# Fitting a minibinder to a tRNA methyltransferase

How do you grip a surface that mixes oily side chains with charges of both signs? This site on tRNA (guanosine(18)-2'-O)-methyltransferase offers aromatic rings and an isoleucine on loops, flanked by acids, amides and basic helix residues. A binder has to cover the greasy parts without stranding the polar ones. Every structure and binding outcome here is predicted by a model, not measured.

The target sequence: MQLSHEETQFERKTFPITIICDHIYFQQNIGSIFRISEAFGVEAIFFLGKDIPLTPRKINKTSRSTHLRVPYTVVETELEIKEYLLANKYEIIALEIAHNSEALQKVSIERNKKIALLIGSEISGVSESLLEIAHQVVHIDMFGANSSMNVAQAASICLYEITNQLLQLK

The starting binder, 78 residues long: NPEPTEEEKAAIKELKMTLEIMRKALKKYRETGKERYANVFFEGLQQFIDVWIDDGMGGHPDLMIEFLELLAQMLAAL

A model of the two together, with the target as the first chain:
Amino acid sequence: MQLSHEETQFERKTFPITIICDHIYFQQNIGSIFRISEAFGVEAIFFLGKDIPLTPRKINKTSRSTHLRVPYTVVETELEIKEYLLANKYEIIALEIAHNSEALQKVSIERNKKIALLIGSEISGVSESLLEIAHQVVHIDMFGANSSMNVAQAASICLYEITNQLLQLK
Amino acid sequence: NPEPTEEEKAAIKELKMTLEIMRKALKKYRETGKERYANVFFEGLQQFIDVWIDDGMGGHPDLMIEFLELLAQMLAAL
Repeated sequence: MQLSHEETQFERKTFPITIICDHIYFQQNIGSIFRISEAFGVEAIFFLGKDIPLTPRKINKTSRSTHLRVPYTVVETELEIKEYLLANKYEIIALEIAHNSEALQKVSIERNKKIALLIGSEISGVSESLLEIAHQVVHIDMFGANSSMNVAQAASICLYEITNQLLQLK
Repeated sequence: NPEPTEEEKAAIKELKMTLEIMRKALKKYRETGKERYANVFFEGLQQFIDVWIDDGMGGHPDLMIEFLELLAQMLAAL
């Protein structure tokens, strides 16, 4: 039986998760990241990069107004974001296929830690400099002929796993 | 013509960034054959078209010519 929007029974919840977007420029991805962040109770989004297209008109078209409910900030330099994450004692998890990455389901989530989820540019992924500060690097196992997944799709799968683990920690 | 509005300047900058990403994706696709880079190129194609329509960029035909040249090169590389 299919439920209407008004019939849904989901509990509203916020998790101690902040998303760091490393040079993500395409509006479809930006809008999707706002929508999945609102859906999964993300506390905040940081957009790292110069000239990220974040005018209210642009965001509103692709986010379905979820940008009004999820705080966001633009930072132009890696130094700024690294200093912020250190000062606020985030557990830093990078979503990237890398030599030292582990399957997402093996991610270690601690009850009382704030989480920064690093997601990477459409063309370049997460920068080496940001990967170097990550406490964990996780990938999503894929079983097709090509190992390609859109950044917002990958982030949503990652958020599902992380929030599911957080819900199981009490 | 009058000085472009801030919104028009932002749209030009957005299209130029999109073209740059599409160019990088084409280059990496030619070098590696990886479907990932073709996918990024076509995400960029969608982005370009959306900005072109939404921001009314018809007064900038040089940007459309560059886009079409990149698209032709990508199609030839597939």

Two binder helices face the site. Mutations always refer to the binder, and each variant is built on and compared with the incumbent, the best design so far.

1. Introduced into the starting design, E14→K + E35→S + R36→M + D54→E produces a large predicted loss in binding. Binder E14 pairs with target K58, and lysine replaces that salt bridge with like charges. S35 nearly lets go of target N146, while M36 meets target S148 and E54 bridges to target R57, K58 and K61. The charge reversal is a plausible culprit, but is not tested alone.

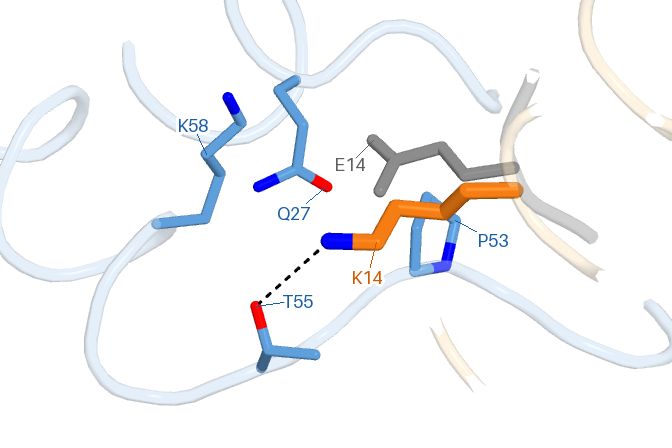
E14→K beside target Q27, P53 and K58, with the old side chain gray, the new one orange and target residues blue. The close-ups each come from a single predicted structure, whose polar contacts are dashed; a bond that most other predictions lack is treated as absent in the text.

2. E35→D likely leaves complex formation unaffected. The shorter acid on helix 2 only grazes target N146, where glutamate rests against it, so that contact seems to contribute little.

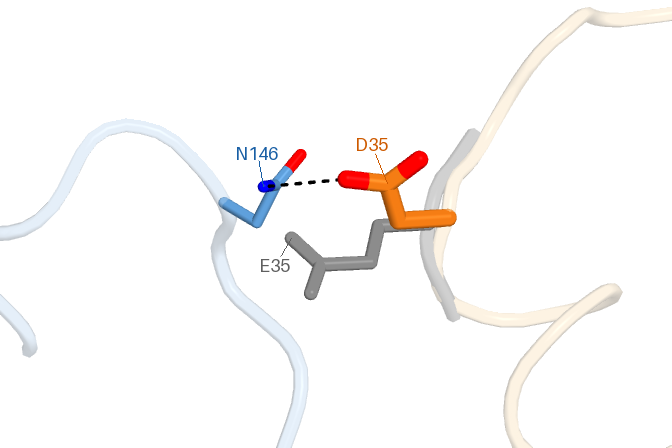
E35→D beside target N146.

3. Flagging A25→Y: probably far looser than the incumbent. Alanine on helix 1 hardly reaches target I123. Tyrosine presses against it and hydrogen-bonds to the backbone of target E122 and I123, but binder K28 and Y37 lose I123, and binder I21 loses target Y25. The ring appears to displace its neighbors.

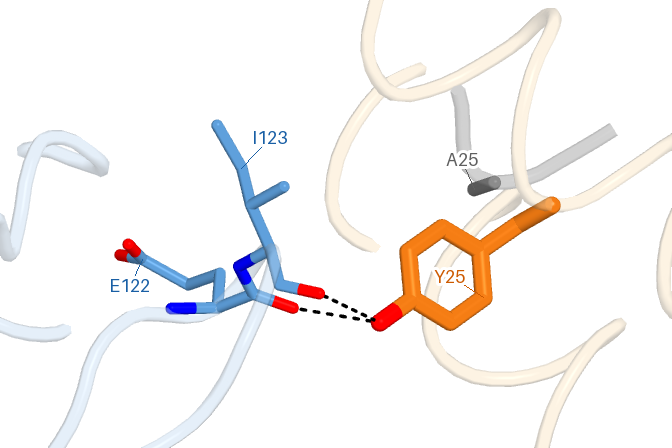
A25→Y beside target E122 and I123.

4. K13→Y + E14→L + R36→K + E43→M produces a predicted loss in binding. Y13 and L14 still touch the target but cannot keep the salt bridges to its D51 and K58. M43 stays on target F26 without hydrogen-bonding to N29 and N150, and K36 meets target S148. Trading charge pairs for nonpolar contact may be the cost.

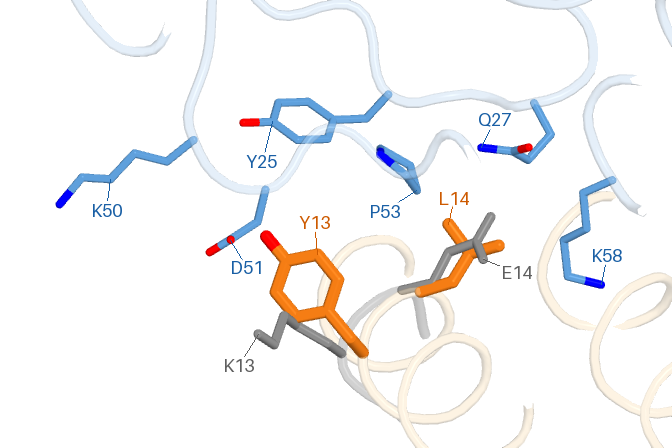
E14→L and K13→Y near target D51, P53 and K58.

5. E43→Q likely makes no difference to complex formation. Glutamine keeps the contact with target F26 and drops the hydrogen bonds to target N29 and N150. Those bonds may be worth little, perhaps because a partly buried acid also pays for shedding water.

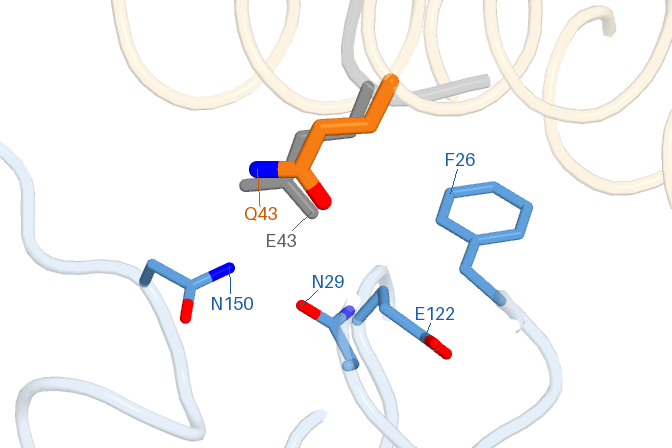
E43→Q among target F26, N29 and N150.

6. Flagging K13→G + A25→L + K28→R + V51→T: probably looser than the incumbent. Glycine gives up the bridge to target D51 and is a poor helix former. R28 adds hydrogen bonds to target S124 and the I123 backbone, and T51 to target K58. As L25 moves onto target I123, binder Y37 and V40 leave it, again suggesting crowding.

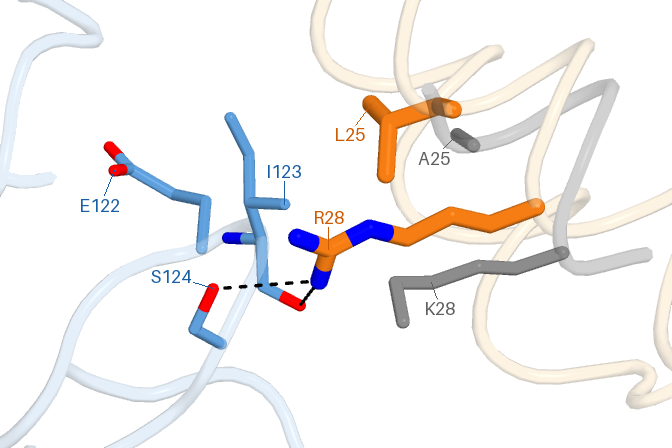
K28→R and A25→L near target I123 and S124.

7. V40→R produces a large loss in modelled binding. Valine on helix 2 nestles against target E122 and I123. Arginine hydrogen-bonds to target S148 and the backbone of E122 and M149, but leaves I123, and binder E43 loses its bond to target N150. This spot seems to suit a compact, nonpolar group.

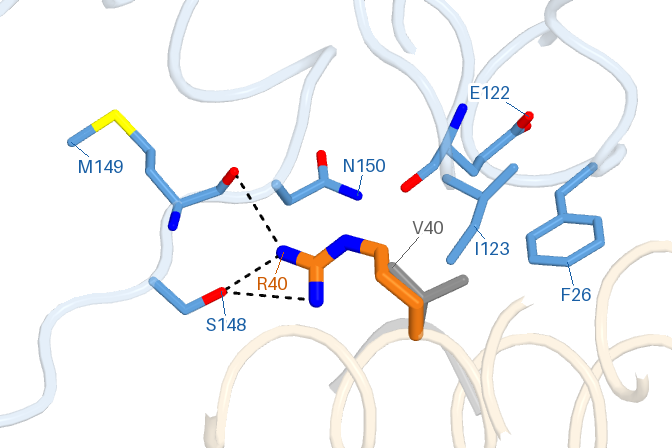
V40→R among target E122, I123, S148 and M149.

8. T18→W likely disfavors complex formation strongly. Threonine on helix 1 just brushes target F26, whereas tryptophan lies against both Y25 and F26. Other contacts form too, but binder E14 leaves target P53, and binder N39 and E43 lose hydrogen bonds to target S148 and N150. The bulky ring may shift how the whole binder sits.

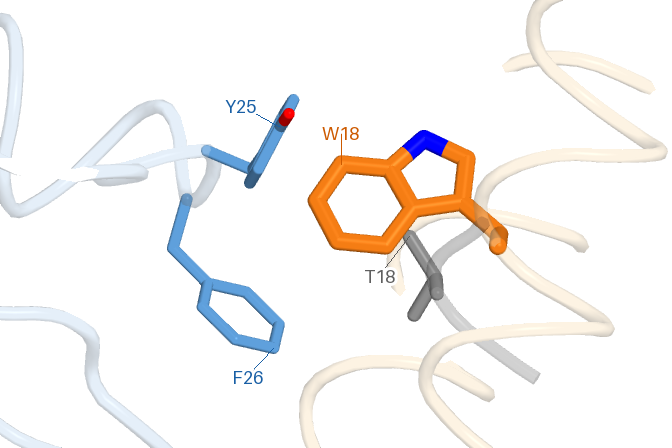
T18→W beside target Y25 and F26.

9. Flagging K16→R: probably indistinguishable from the incumbent. Neither side chain makes lasting contact with the target, and the charge is conserved. A salt bridge appears between binder E7 and target R57, without evident benefit.

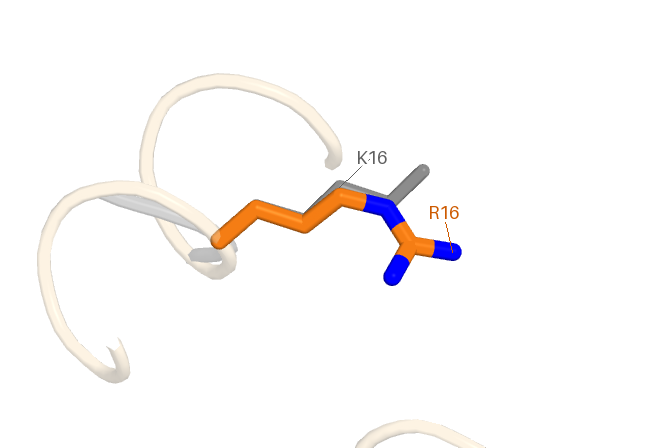
K16→R, with no target residue close enough to draw.

10. A25→L + R36→M + E43→Q + D54→E produces a large predicted loss in binding. M36 meets target S148, E54 adds a bridge to target R57, and Q43 gives up bonds it could spare on its own. With L25 on target I123, binder Y37 and V40 again lose their hold there. That makes leucine a suspect, though M36 and E54 also appear together in variant 1.

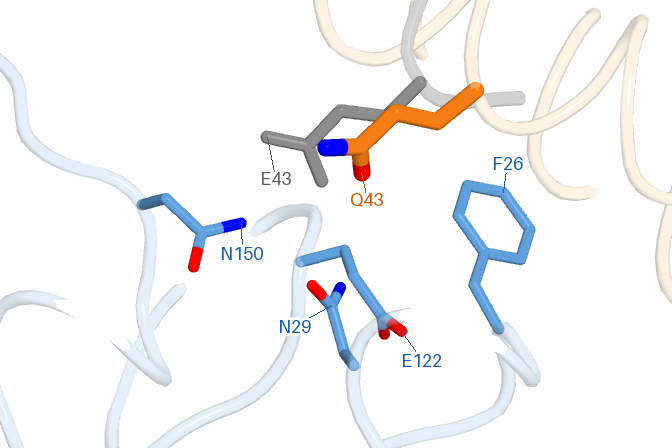
E43→Q near target F26, N29 and N150.

11. I21→K + K28→H + R36→I + D50→N likely disfavors complex formation strongly. K21 keeps isoleucine's contacts with target Y25 and F26, adding a salt bridge to E122 and a bond to the H23 backbone. Putting a charge against those rings may cost more than it returns. H28 also mostly withdraws from target I123, while I36 meets target S148 and position 50 still only skims target Q28.

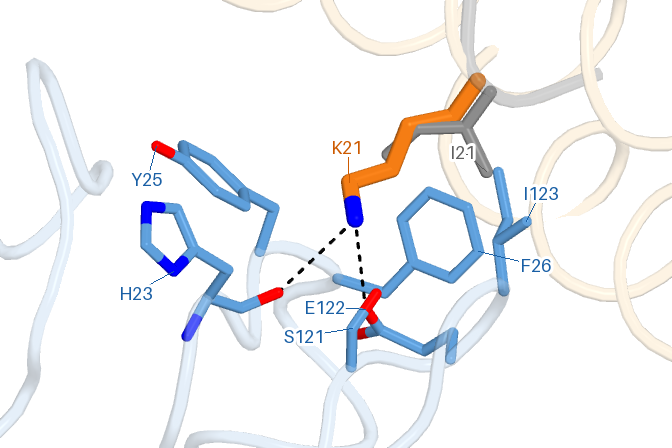
I21→K among target H23, Y25, F26 and E122.

12. Flagging E14→Y + K24→R + Q47→L + V51→A: probably far looser than the incumbent. Y14 trades the bridge to target K58 for contact with Q27, including a backbone hydrogen bond. L47 stays on target F26 but cannot make glutamine's bond to that backbone. R24 reaches target S124, and position 51 remains marginal. The lost polar pairings may outweigh the new ones.

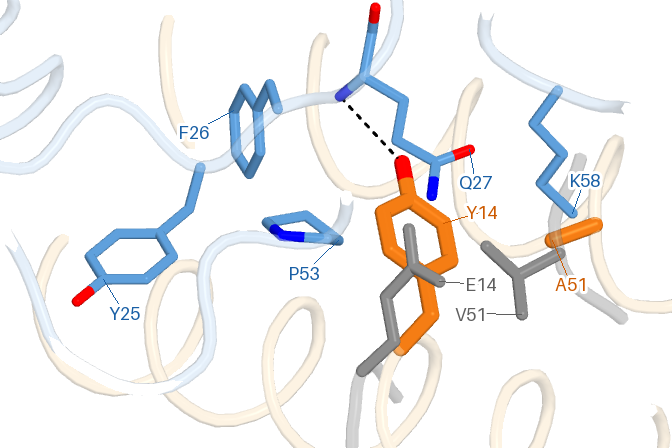
E14→Y and V51→A near target Q27, P53 and K58.

13. Q47→N produces a predicted gain in binding and becomes the incumbent. One methylene shorter, this helix 2 amide keeps both the contact with target F26 and the hydrogen bond to the Q27 backbone, while no longer pressing on Q27. It may make the same bond with less crowding and less flexibility to give up.

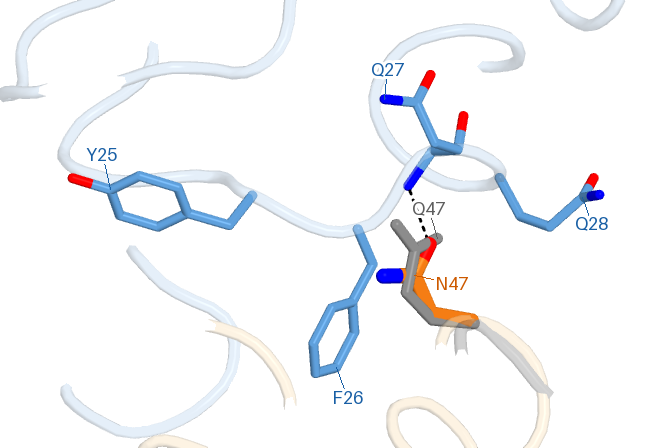
Q47→N beside target F26 and Q27.

14. K24→N + K28→L + N39→I + E43→I likely disfavors complex formation strongly. The isoleucines forfeit hydrogen bonds to target S148, N29 and N150. Positions 24 and 28 meet target I123 much as before, but binder I21 slips off it. Nonpolar, branched side chains may suit this polar patch poorly, though no mutation is isolated.

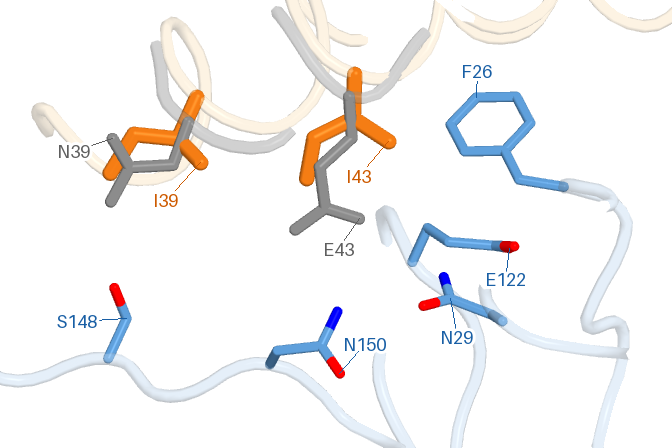
E43→I and N39→I near target N29, S148 and N150.

15. Flagging M17→I + E35→Q + N39→D + G56→D: probably tighter than the incumbent, so all four join N47. I17 stays on target Y25, and Q35 on target N146. D39 loses the hydrogen bond to target S148, and D56, in a loop, has no stable partner. The contacts do not explain the gain, and no single mutation can claim it.

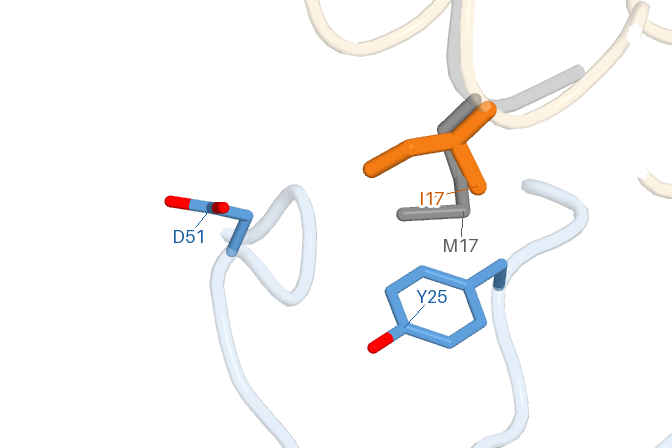
M17→I near target Y25 and D51.

16. Q35→P produces no net change in predicted binding, so glutamine stays. Proline touches target N146 just as glutamine does. It is probably tolerated because it sits near the start of helix 2, where a backbone NH is not needed.

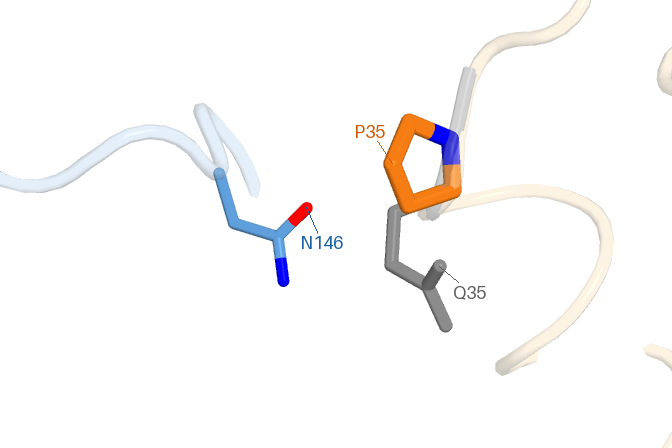
Q35→P beside target N146.

17. E7→W + D39→H + N47→F + D54→E likely disfavors complex formation strongly. W7 loses the salt bridge to target R57. F47 lies against target F26 and Q27 but cannot hydrogen-bond to the backbone, and binder E14 loses its own bond to Q27. H39 and E54 change little locally, so the bulky aromatics are the likelier causes.

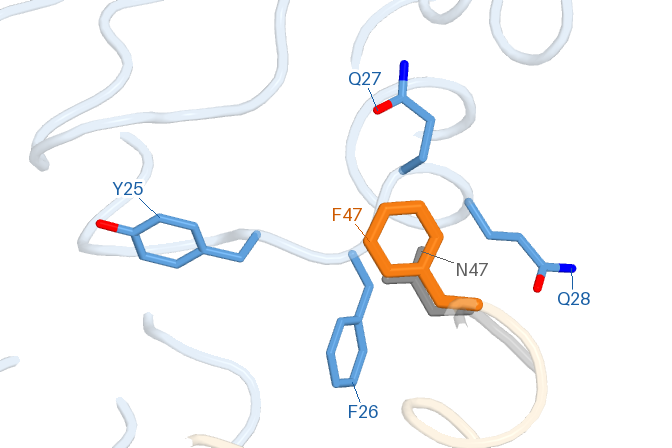
N47→F beside target F26 and Q27.

The best design overall is variant 15, carrying M17→I + E35→Q + N39→D + Q47→N + G56→D. It is predicted to bind far better than the start, with a confidently modelled interface.

Its sequence: NPEPTEEEKAAIKELKITLEIMRKALKKYRETGKQRYADVFFEGLQNFIDVWIDDDMGGHPDLMIEFLELLAQMLAAL

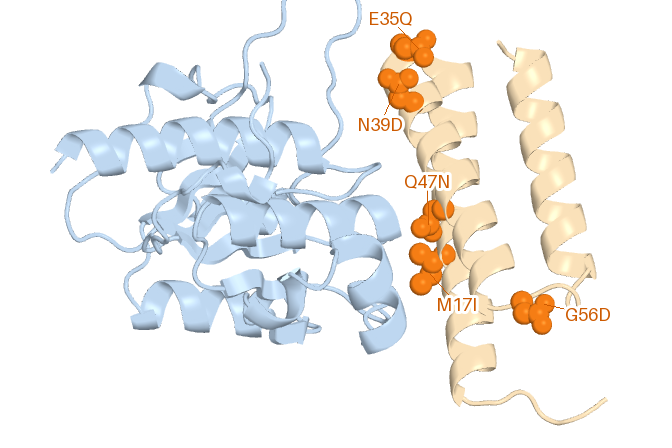
The final complex, with the target pale blue, the binder pale orange and side chains that differ from the start as orange spheres.

So what does this target want? The predictions favor a snug, nonpolar center: binder I17 and I21 on target Y25, with I21 also touching F26 and joining V40, Y37 and K28 around target I123. At binder position 47 they favor a short amide that rests on target F26 and bonds to the Q27 backbone. Position 43 also covers F26 and accepts glutamate or glutamine, while position 35 tolerates varied side chains.

Around that center, they favor complementary charges: binder K13 for target D51, and binder E7, E14, D54 and D55 for the target's R57, K58 and K61. Evidence for these pairs comes mostly from combined mutations, so it is less direct.

The predictions argue against large rings at binder positions 18 and 25, arginine at 40 and, less certainly, lysine at 21 or replacing polar partners with greasy ones. Here, a new contact is often a poor trade when it dislodges an existing one.